Scientist: The target is an MbtH protein from Streptomyces: MDENTRYQVLRNDEEQYSLWPADIEVPAGWQPVGKEGTEAECSAYVDEVWTDMRPKSLRERMENAGA

The starting binder is an antibody Fv: VH: QVQLVQSGAEVKKPGASVKVSCKAFGYSFTNSLMHWVRQAPGQGLEWVGWIIVAFGFPRYAQKFQGRVTMTRDTSISTAYMELSRLRSDDTAVYYCARKDLGPPGRGYSWGQGTMVTVSS VL: DIQMTQSPSSVSASVGDRVTIACQASQYIKNNLNWYQQRPGKAPQLLIYAASTLHSGVPSRFSGSGSGTDFTLTINSLQPEDFATYYCQQRRSLPYTFGGGTKLEIK

Modelled complex:
Amino acid sequence: MDENTRYQVLRNDEEQYSLWPADIEVPAGWQPVGKEGTEAECSAYVDEVWTDMRPKSLRERMENAGA
Amino acid sequence: QVQLVQSGAEVKKPGASVKVSCKAFGYSFTNSLMHWVRQAPGQGLEWVGWIIVAFGFPRYAQKFQGRVTMTRDTSISTAYMELSRLRSDDTAVYYCARKDLGPPGRGYSWGQGTMVTVSS
Amino acid sequence: DIQMTQSPSSVSASVGDRVTIACQASQYIKNNLNWYQQRPGKAPQLLIYAASTLHSGVPSRFSGSGSGTDFTLTINSLQPEDFATYYCQQRRSLPYTFGGGTKLEIK
Repeated sequence: MDENTRYQVLRNDEEQYSLWPADIEVPAGWQPVGKEGTEAECSAYVDEVWTDMRPKSLRERMENAGA
Repeated sequence: QVQLVQSGAEVKKPGASVKVSCKAFGYSFTNSLMHWVRQAPGQGLEWVGWIIVAFGFPRYAQKFQGRVTMTRDTSISTAYMELSRLRSDDTAVYYCARKDLGPPGRGYSWGQGTMVTVSS
Repeated sequence: DIQMTQSPSSVSASVGDRVTIACQASQYIKNNLNWYQQRPGKAPQLLIYAASTLHSGVPSRFSGSGSGTDFTLTINSLQPEDFATYYCQQRRSLPYTFGGGTKLEIK
């Protein structure tokens, strides 16, 4: 029961985030960020840390265009 | 603005299956959590299950385990809930509800609901 | 499953009144509790998450409190648009169960 409600926060190379069950092997292309908890706790964490939803590659192109 | 549009009302006989769709408009469909909730006429809300959209990974309430399948198609930003072996007590409005992950403007958006009527 | 008990099941009140709705979980859920408003014929809408945090765009007359097992939704100075049914939902463990609802009616 408690294991089914434990999640972790994952991040990909585009600095996008998602949730994943804490006890299941992490999908290819995603890495744990070290946050675990309930779905609500993990969602709240993502809400705080993910401030720019643009994929990293797009964000870098836009910043480099100005430089 | 995030908007969820569900498929139209269905009338089914006991033993049949129904598949409800929920199309998301706007950005970030892949980075969302899609829940399905039902409400029998005149009754309260009942959680059916959810899917982690990025991975197509579902979890279901135990009472629906074995009869419900939740999927999504990211190419058309659409989530699906299929309920099989329908019974009269499955008569309800079925809602999709989306928790957006990420920064400000994040929503708990609900679809308009899909009435599923199961009658003999 | 975690049972969610709401009280009262219905309440009659006048515009301008203060209303308090209670929700009790059968097990410890910390602050993993949402409140929803459902107007007649409409889909539910999120009011409060994490027990006490107002969702974007929700008027400040709504507030939530509690932790552990006992939670309260308070509506200060009721407005005509607040006459609806309110649901709590725990999000600690599957299934994410709802309370039975509290129907708020105009007196």

How does it sit?

Colleague: All structures and binding effects here come from predicted complexes, not measurements. Numbering runs sequentially along each chain; HC and LC mark the binder's heavy and light chains, and unmarked residues are the target's.

HC Phe55 and HC Phe57 cover a hydrophobic patch around target Trp20, while HC Leu101 rests against Ser18, Leu19 and Ser43. Salt bridges join target Asp47 to HC Lys99 and HC Arg106, Glu41 to LC Lys30, and Glu39 to LC Arg91.

Scientist: What happens with HC L101F and HC P103G?

Colleague: These replace that leucine and a proline lying against target Trp50, Thr51 and Met53. Computed binding is about level, so the start remains the baseline, the best design so far. The phenylalanine reaches target Val46 and Trp50, while the glycine only grazes the latter. Packing gains and losses may cancel.

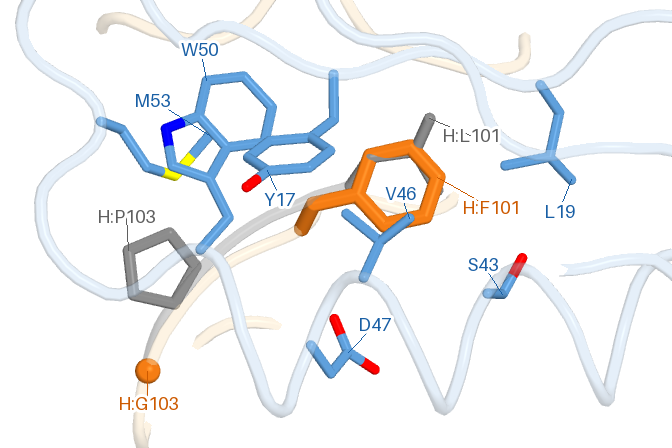
HC L101F and HC P103G near target Val46 and Trp50, with old side chains gray, new ones orange and target residues blue. In every panel, a dashed line is a polar contact in that particular model; only those that persist from model to model count as bonds in the text.

Scientist: And HC F57Q?

Colleague: The phenylalanine covers target Trp20, Pro21 and Ile24. Predicted binding is far weaker, and the binder cannot be placed reliably. A polar amide probably makes a poor substitute for a ring on this greasy surface.

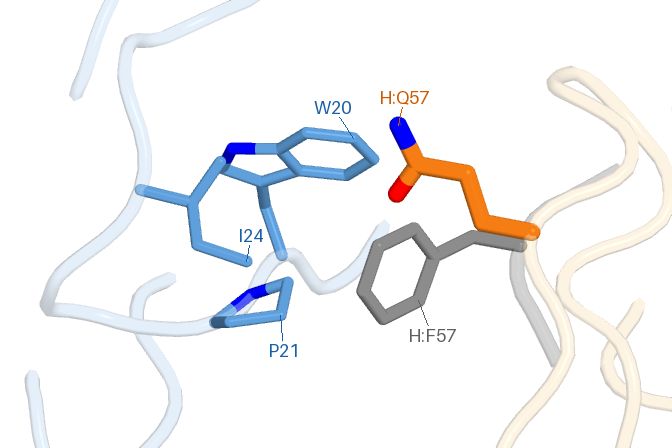
HC F57Q overlaid on the baseline pose, beside target Trp20, Pro21 and Ile24.

Scientist: What about HC N31F with HC G102V?

Colleague: The asparagine leans on target Trp50, and the glycine skims Val46, Asp47, Trp50 and Met53. Computed binding goes down sharply, leaving no trustworthy pose. Either larger side chain might crowd the interface.

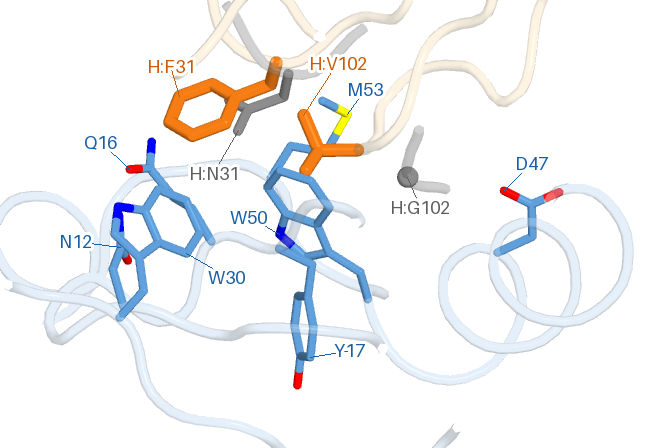
HC N31F and HC G102V overlaid on the baseline pose, near target Asp47, Trp50 and Met53.

Scientist: Suppose HC N31M comes with HC I52L?

Colleague: Besides that same asparagine, this changes an isoleucine lightly touching target Ser18 through Pro21. The design is a much poorer predicted binder. Its placement is uncertain, so contacts cannot explain the loss.

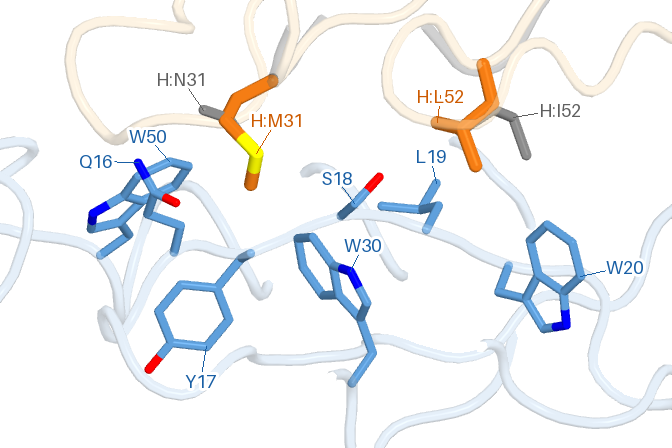
HC N31M and HC I52L overlaid on the baseline pose, near target Ser18, Trp20 and Trp50.

Scientist: How do HC W50Q and HC I52F fare?

Colleague: HC Trp50 rests on target Tyr7 and Glu39, while the isoleucine makes only glancing contact. Predicted binding is weaker. Yet the glutamine hydrogen-bonds to Tyr7, and the phenylalanine packs against Tyr7, Leu19, Trp20 and Pro21. These added contacts leave the decline unexplained.

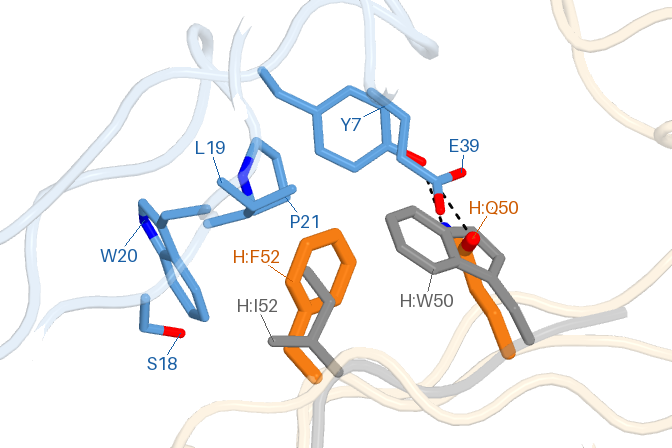
HC W50Q and HC I52F beside target Tyr7, Trp20 and Glu39.

Scientist: What does LC R91E do?

Colleague: The arginine forms a salt bridge with target Glu39. Computed binding goes down steeply. The new glutamate sits near Glu39, and HC Lys99 loses its bridge to Asp47. Repulsion between like charges is the likely cause.

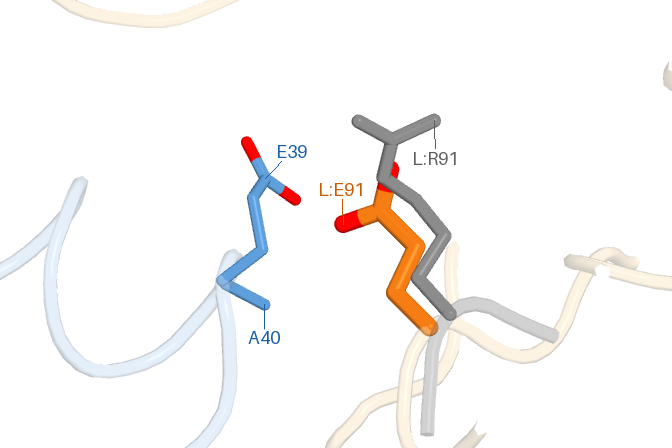
LC R91E beside target Glu39 and Ala40.

Scientist: And next door, LC R92Y?

Colleague: This arginine only brushes target Thr5 and Thr38. The design is a better predicted binder and becomes the baseline. The tyrosine settles against Thr38, suggesting that a flat ring offers better packing here than a flexible, charged chain.

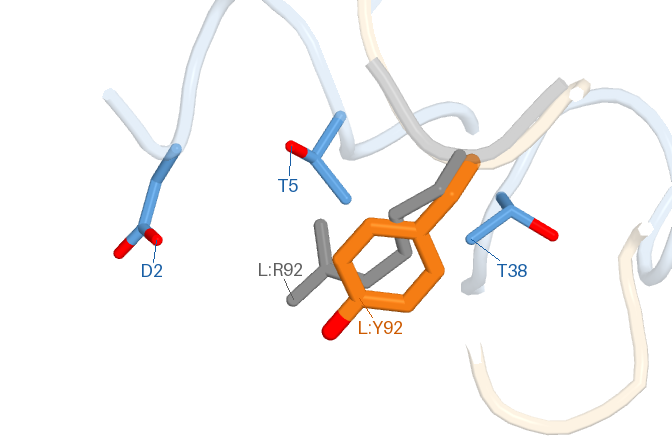
LC R92Y near target Asp2, Thr5 and Thr38.

Scientist: From there, what about HC I52F with HC P103Q?

Colleague: In this baseline the isoleucine contacts target Leu19, and the proline Met53. Predicted binding is much weaker. The phenylalanine again spreads over Tyr7 and Leu19 through Pro21; the glutamine keeps Met53 and hydrogen-bonds to Asp47 through its backbone. Both designs with HC I52F decline, so the ring may fit badly, but neither isolates it.

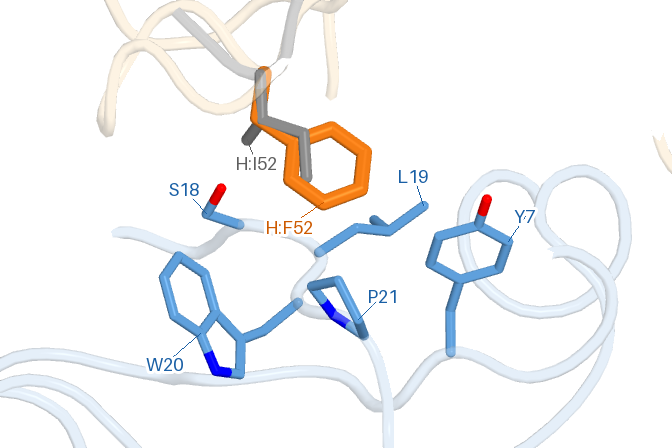
HC I52F among target Tyr7, Leu19, Trp20 and Pro21.

Scientist: What comes of HC L101F with LC K30S?

Colleague: The leucine touches target Ser18, Leu19, Ser43 and Trp50, and the lysine pairs with Glu41. Computed binding hardly moves, and the baseline stays. The phenylalanine trades Ser18 for Val46, while the serine makes no lasting contact. The Glu41 bridge seems dispensable, unless the ring compensates.

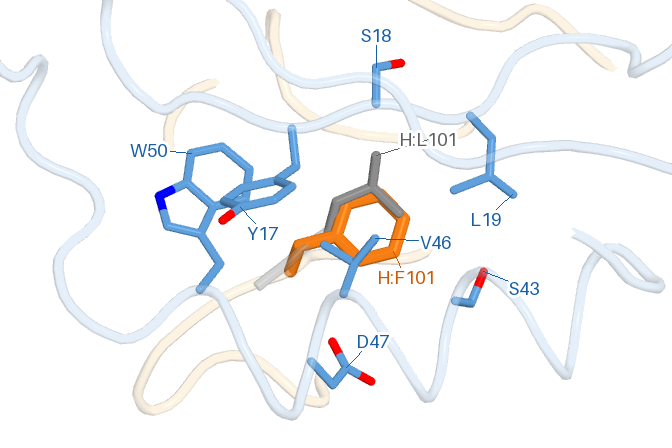
HC L101F near target Leu19, Ser43, Val46 and Trp50.

Scientist: And HC G102R together with LC R91Y?

Colleague: The glycine's backbone hydrogen-bonds to target Asp47, and the arginine pairs with Glu39. This is a far poorer predicted binder, without a dependable pose. Crowding at the glycine's position or losing the salt bridge would each fit earlier designs.

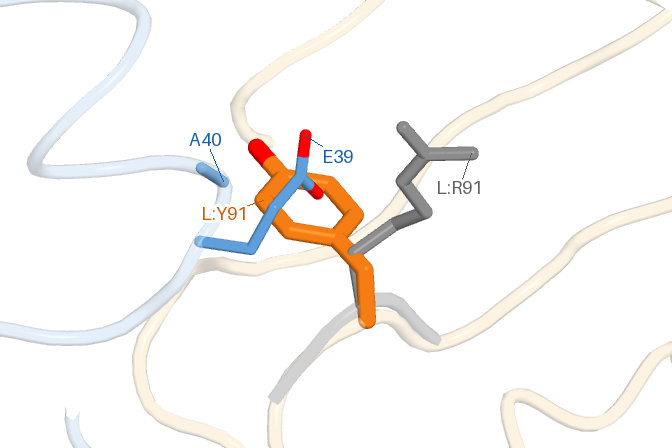
LC R91Y overlaid on the baseline pose, beside target Glu39 and Ala40.

Scientist: How about LC Y92T and LC Y96K?

Colleague: LC Tyr92 lies against target Thr38, while LC Tyr96 grazes Tyr7 and Glu39. Computed binding goes down. The lysine gains a salt bridge to Glu39, but the threonine scarcely makes contact, LC Lys30 loses its bridge, and LC Asn32 loses its hydrogen bond to Thr38. Those losses may outweigh the added charge pair.

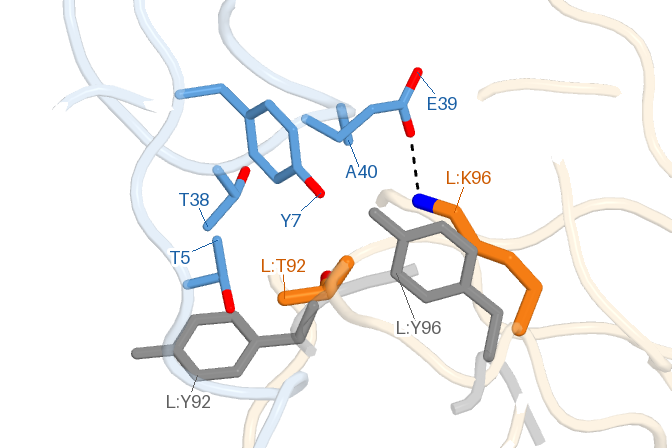
LC Y92T and LC Y96K near target Tyr7, Thr38 and Glu39.

Scientist: What follows from HC A54L with HC L101Y?

Colleague: The alanine just reaches target Ser18; the leucine sits against Ser18, Leu19, Ser43 and Trp50. Predicted binding is stronger, and both mutations join the baseline. HC Leu54 meets Trp30, and HC Tyr101 contacts Val46 and hydrogen-bonds to Ser43. Elsewhere, HC His35 gains a hydrogen bond to Glu39 and LC Tyr92 leaves Thr38. Extra hydrophobic cover, the hydroxyl, or both could be responsible.

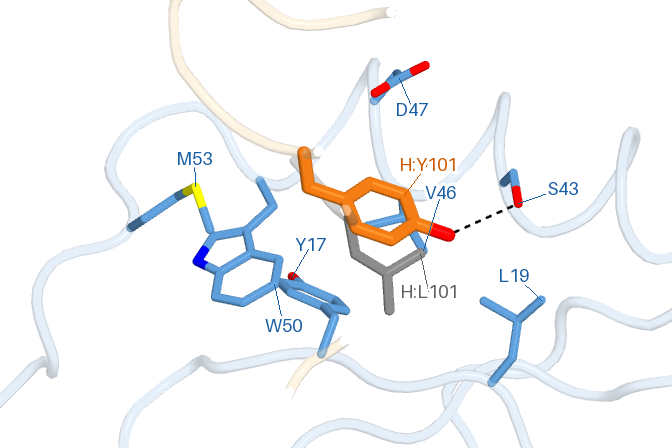
HC L101Y near target Leu19, Ser43 and Val46.

Scientist: And HC P103G with HC P104G?

Colleague: The first proline now only skims target Met53, and the second has no consistent contact. Computed binding goes up, making this the baseline. HC Gly103 forms a backbone-to-backbone hydrogen bond with target Trp50, HC Asn31 reaches Met53, and HC Tyr101 switches its hydrogen bond to Ser18. Glycine has the flexibility and backbone NH that proline lacks, which may let the loop settle closer.

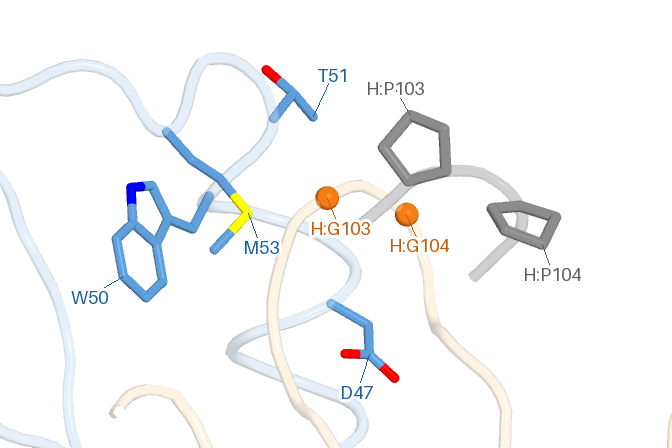
HC P103G and HC P104G near target Asp47, Trp50 and Met53, with the earlier binder overlaid on this design's pose.

Scientist: What about HC Y101F and LC Y92N?

Colleague: HC Tyr101 bonds to target Ser18, and LC Tyr92 now rests on Asn4, its backbone bonded to that of Thr5. Predicted binding is far weaker. The phenylalanine still packs but cannot make the hydroxyl's bond, and the asparagine merely brushes Thr38. HC His35 also loses its bond to Glu39. Either mutation could be to blame.

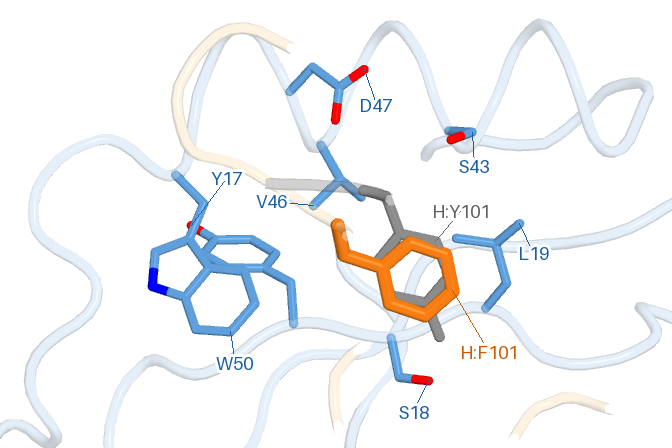
HC Y101F near target Ser18, Leu19 and Trp50.

Scientist: How does HC L33I compare?

Colleague: The leucine contacts target Leu19 and Glu39. Computed binding is essentially unchanged, so the baseline holds. Isoleucine keeps both contacts, although LC Tyr96 loses a hydrogen bond to Glu39. Either aliphatic shape appears to fit.

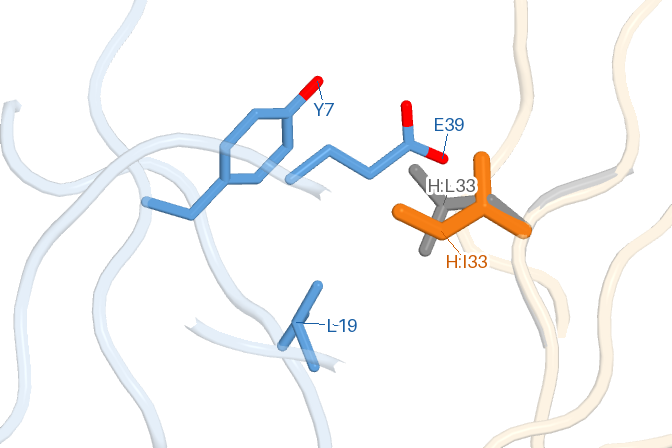
HC L33I beside target Tyr7, Leu19 and Glu39.

Scientist: And HC W50V?

Colleague: The tryptophan both touches and hydrogen-bonds to target Tyr7. The design is a comparable predicted binder and is not carried forward. Valine hardly reaches Tyr7, but HC Arg59 bonds to the backbone of Asn4 and HC Tyr101 meets target Trp50. Such shifts may offset the lost contacts.

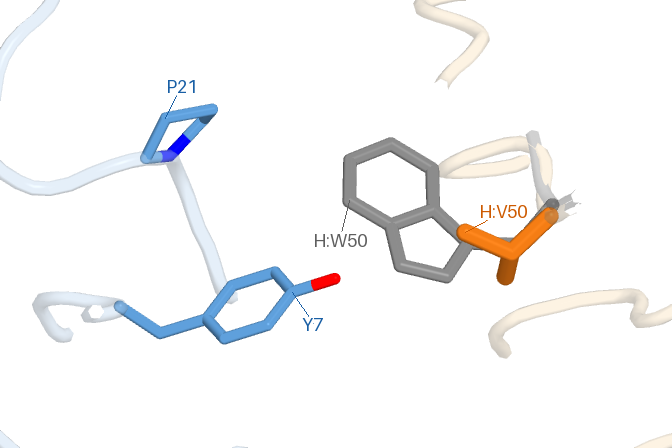
HC W50V beside target Tyr7 and Pro21.

Scientist: What do LC N32H and LC Y92S give?

Colleague: The asparagine hydrogen-bonds to target Thr38, while the tyrosine engages Asn4 and Thr5. Computed binding goes down heavily. Histidine still touches Thr38 but bonds to Glu41 instead; serine keeps a backbone bond to Thr5 without the Asn4 packing, and LC Leu94 loses its own bond to Thr5. Every design replacing LC Tyr92 declines, suggesting the ring matters, though each carries another mutation.

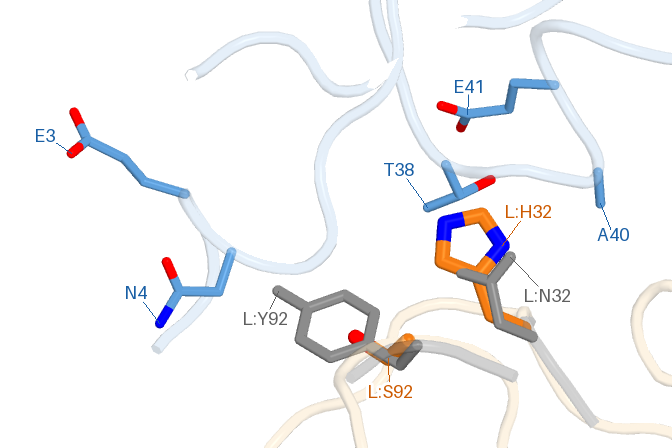
LC N32H and LC Y92S near target Asn4, Thr38 and Glu41.

Scientist: Which design is best overall?

Colleague: The one combining LC R92Y with HC A54L, L101Y, P103G and P104G. It is a far better predicted binder than the start, with a confidently modelled interface: VH: QVQLVQSGAEVKKPGASVKVSCKAFGYSFTNSLMHWVRQAPGQGLEWVGWIIVLFGFPRYAQKFQGRVTMTRDTSISTAYMELSRLRSDDTAVYYCARKDYGGGGRGYSWGQGTMVTVSS VL: DIQMTQSPSSVSASVGDRVTIACQASQYIKNNLNWYQQRPGKAPQLLIYAASTLHSGVPSRFSGSGSGTDFTLTINSLQPEDFATYYCQQRYSLPYTFGGGTKLEIK

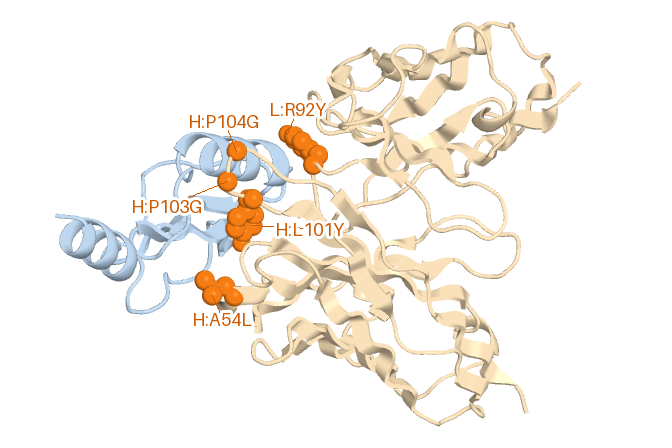
The final complex, with the target pale blue, the binder pale orange and side chains differing from the start as orange spheres.

Scientist: So what does this target want from a binder?

Colleague: The predictions favor hydrophobic cover over target Trp20, Pro21, Ile24 and Trp30, supplied by HC Leu54, HC Phe55 and HC Phe57, and positive charges facing the acids, with LC Arg91 at Glu39 and HC Lys99 at Asp47. They favor a hydroxyl-bearing ring at HC 101, followed by glycines whose backbones can bond to target Asp47 and Trp50. LC Tyr92 suits the region around Asn4 and Thr5, with LC Asn32 bonding to Thr38. HC 33 tolerates isoleucine, and HC 50 valine.

They argue most directly against glutamine at HC 57 and a negative charge at LC 91. Less certainly, because the mutations come in pairs, they disfavor side chains at HC 102, bulkier residues at HC 31, and replacing HC Ile52 or LC Tyr92.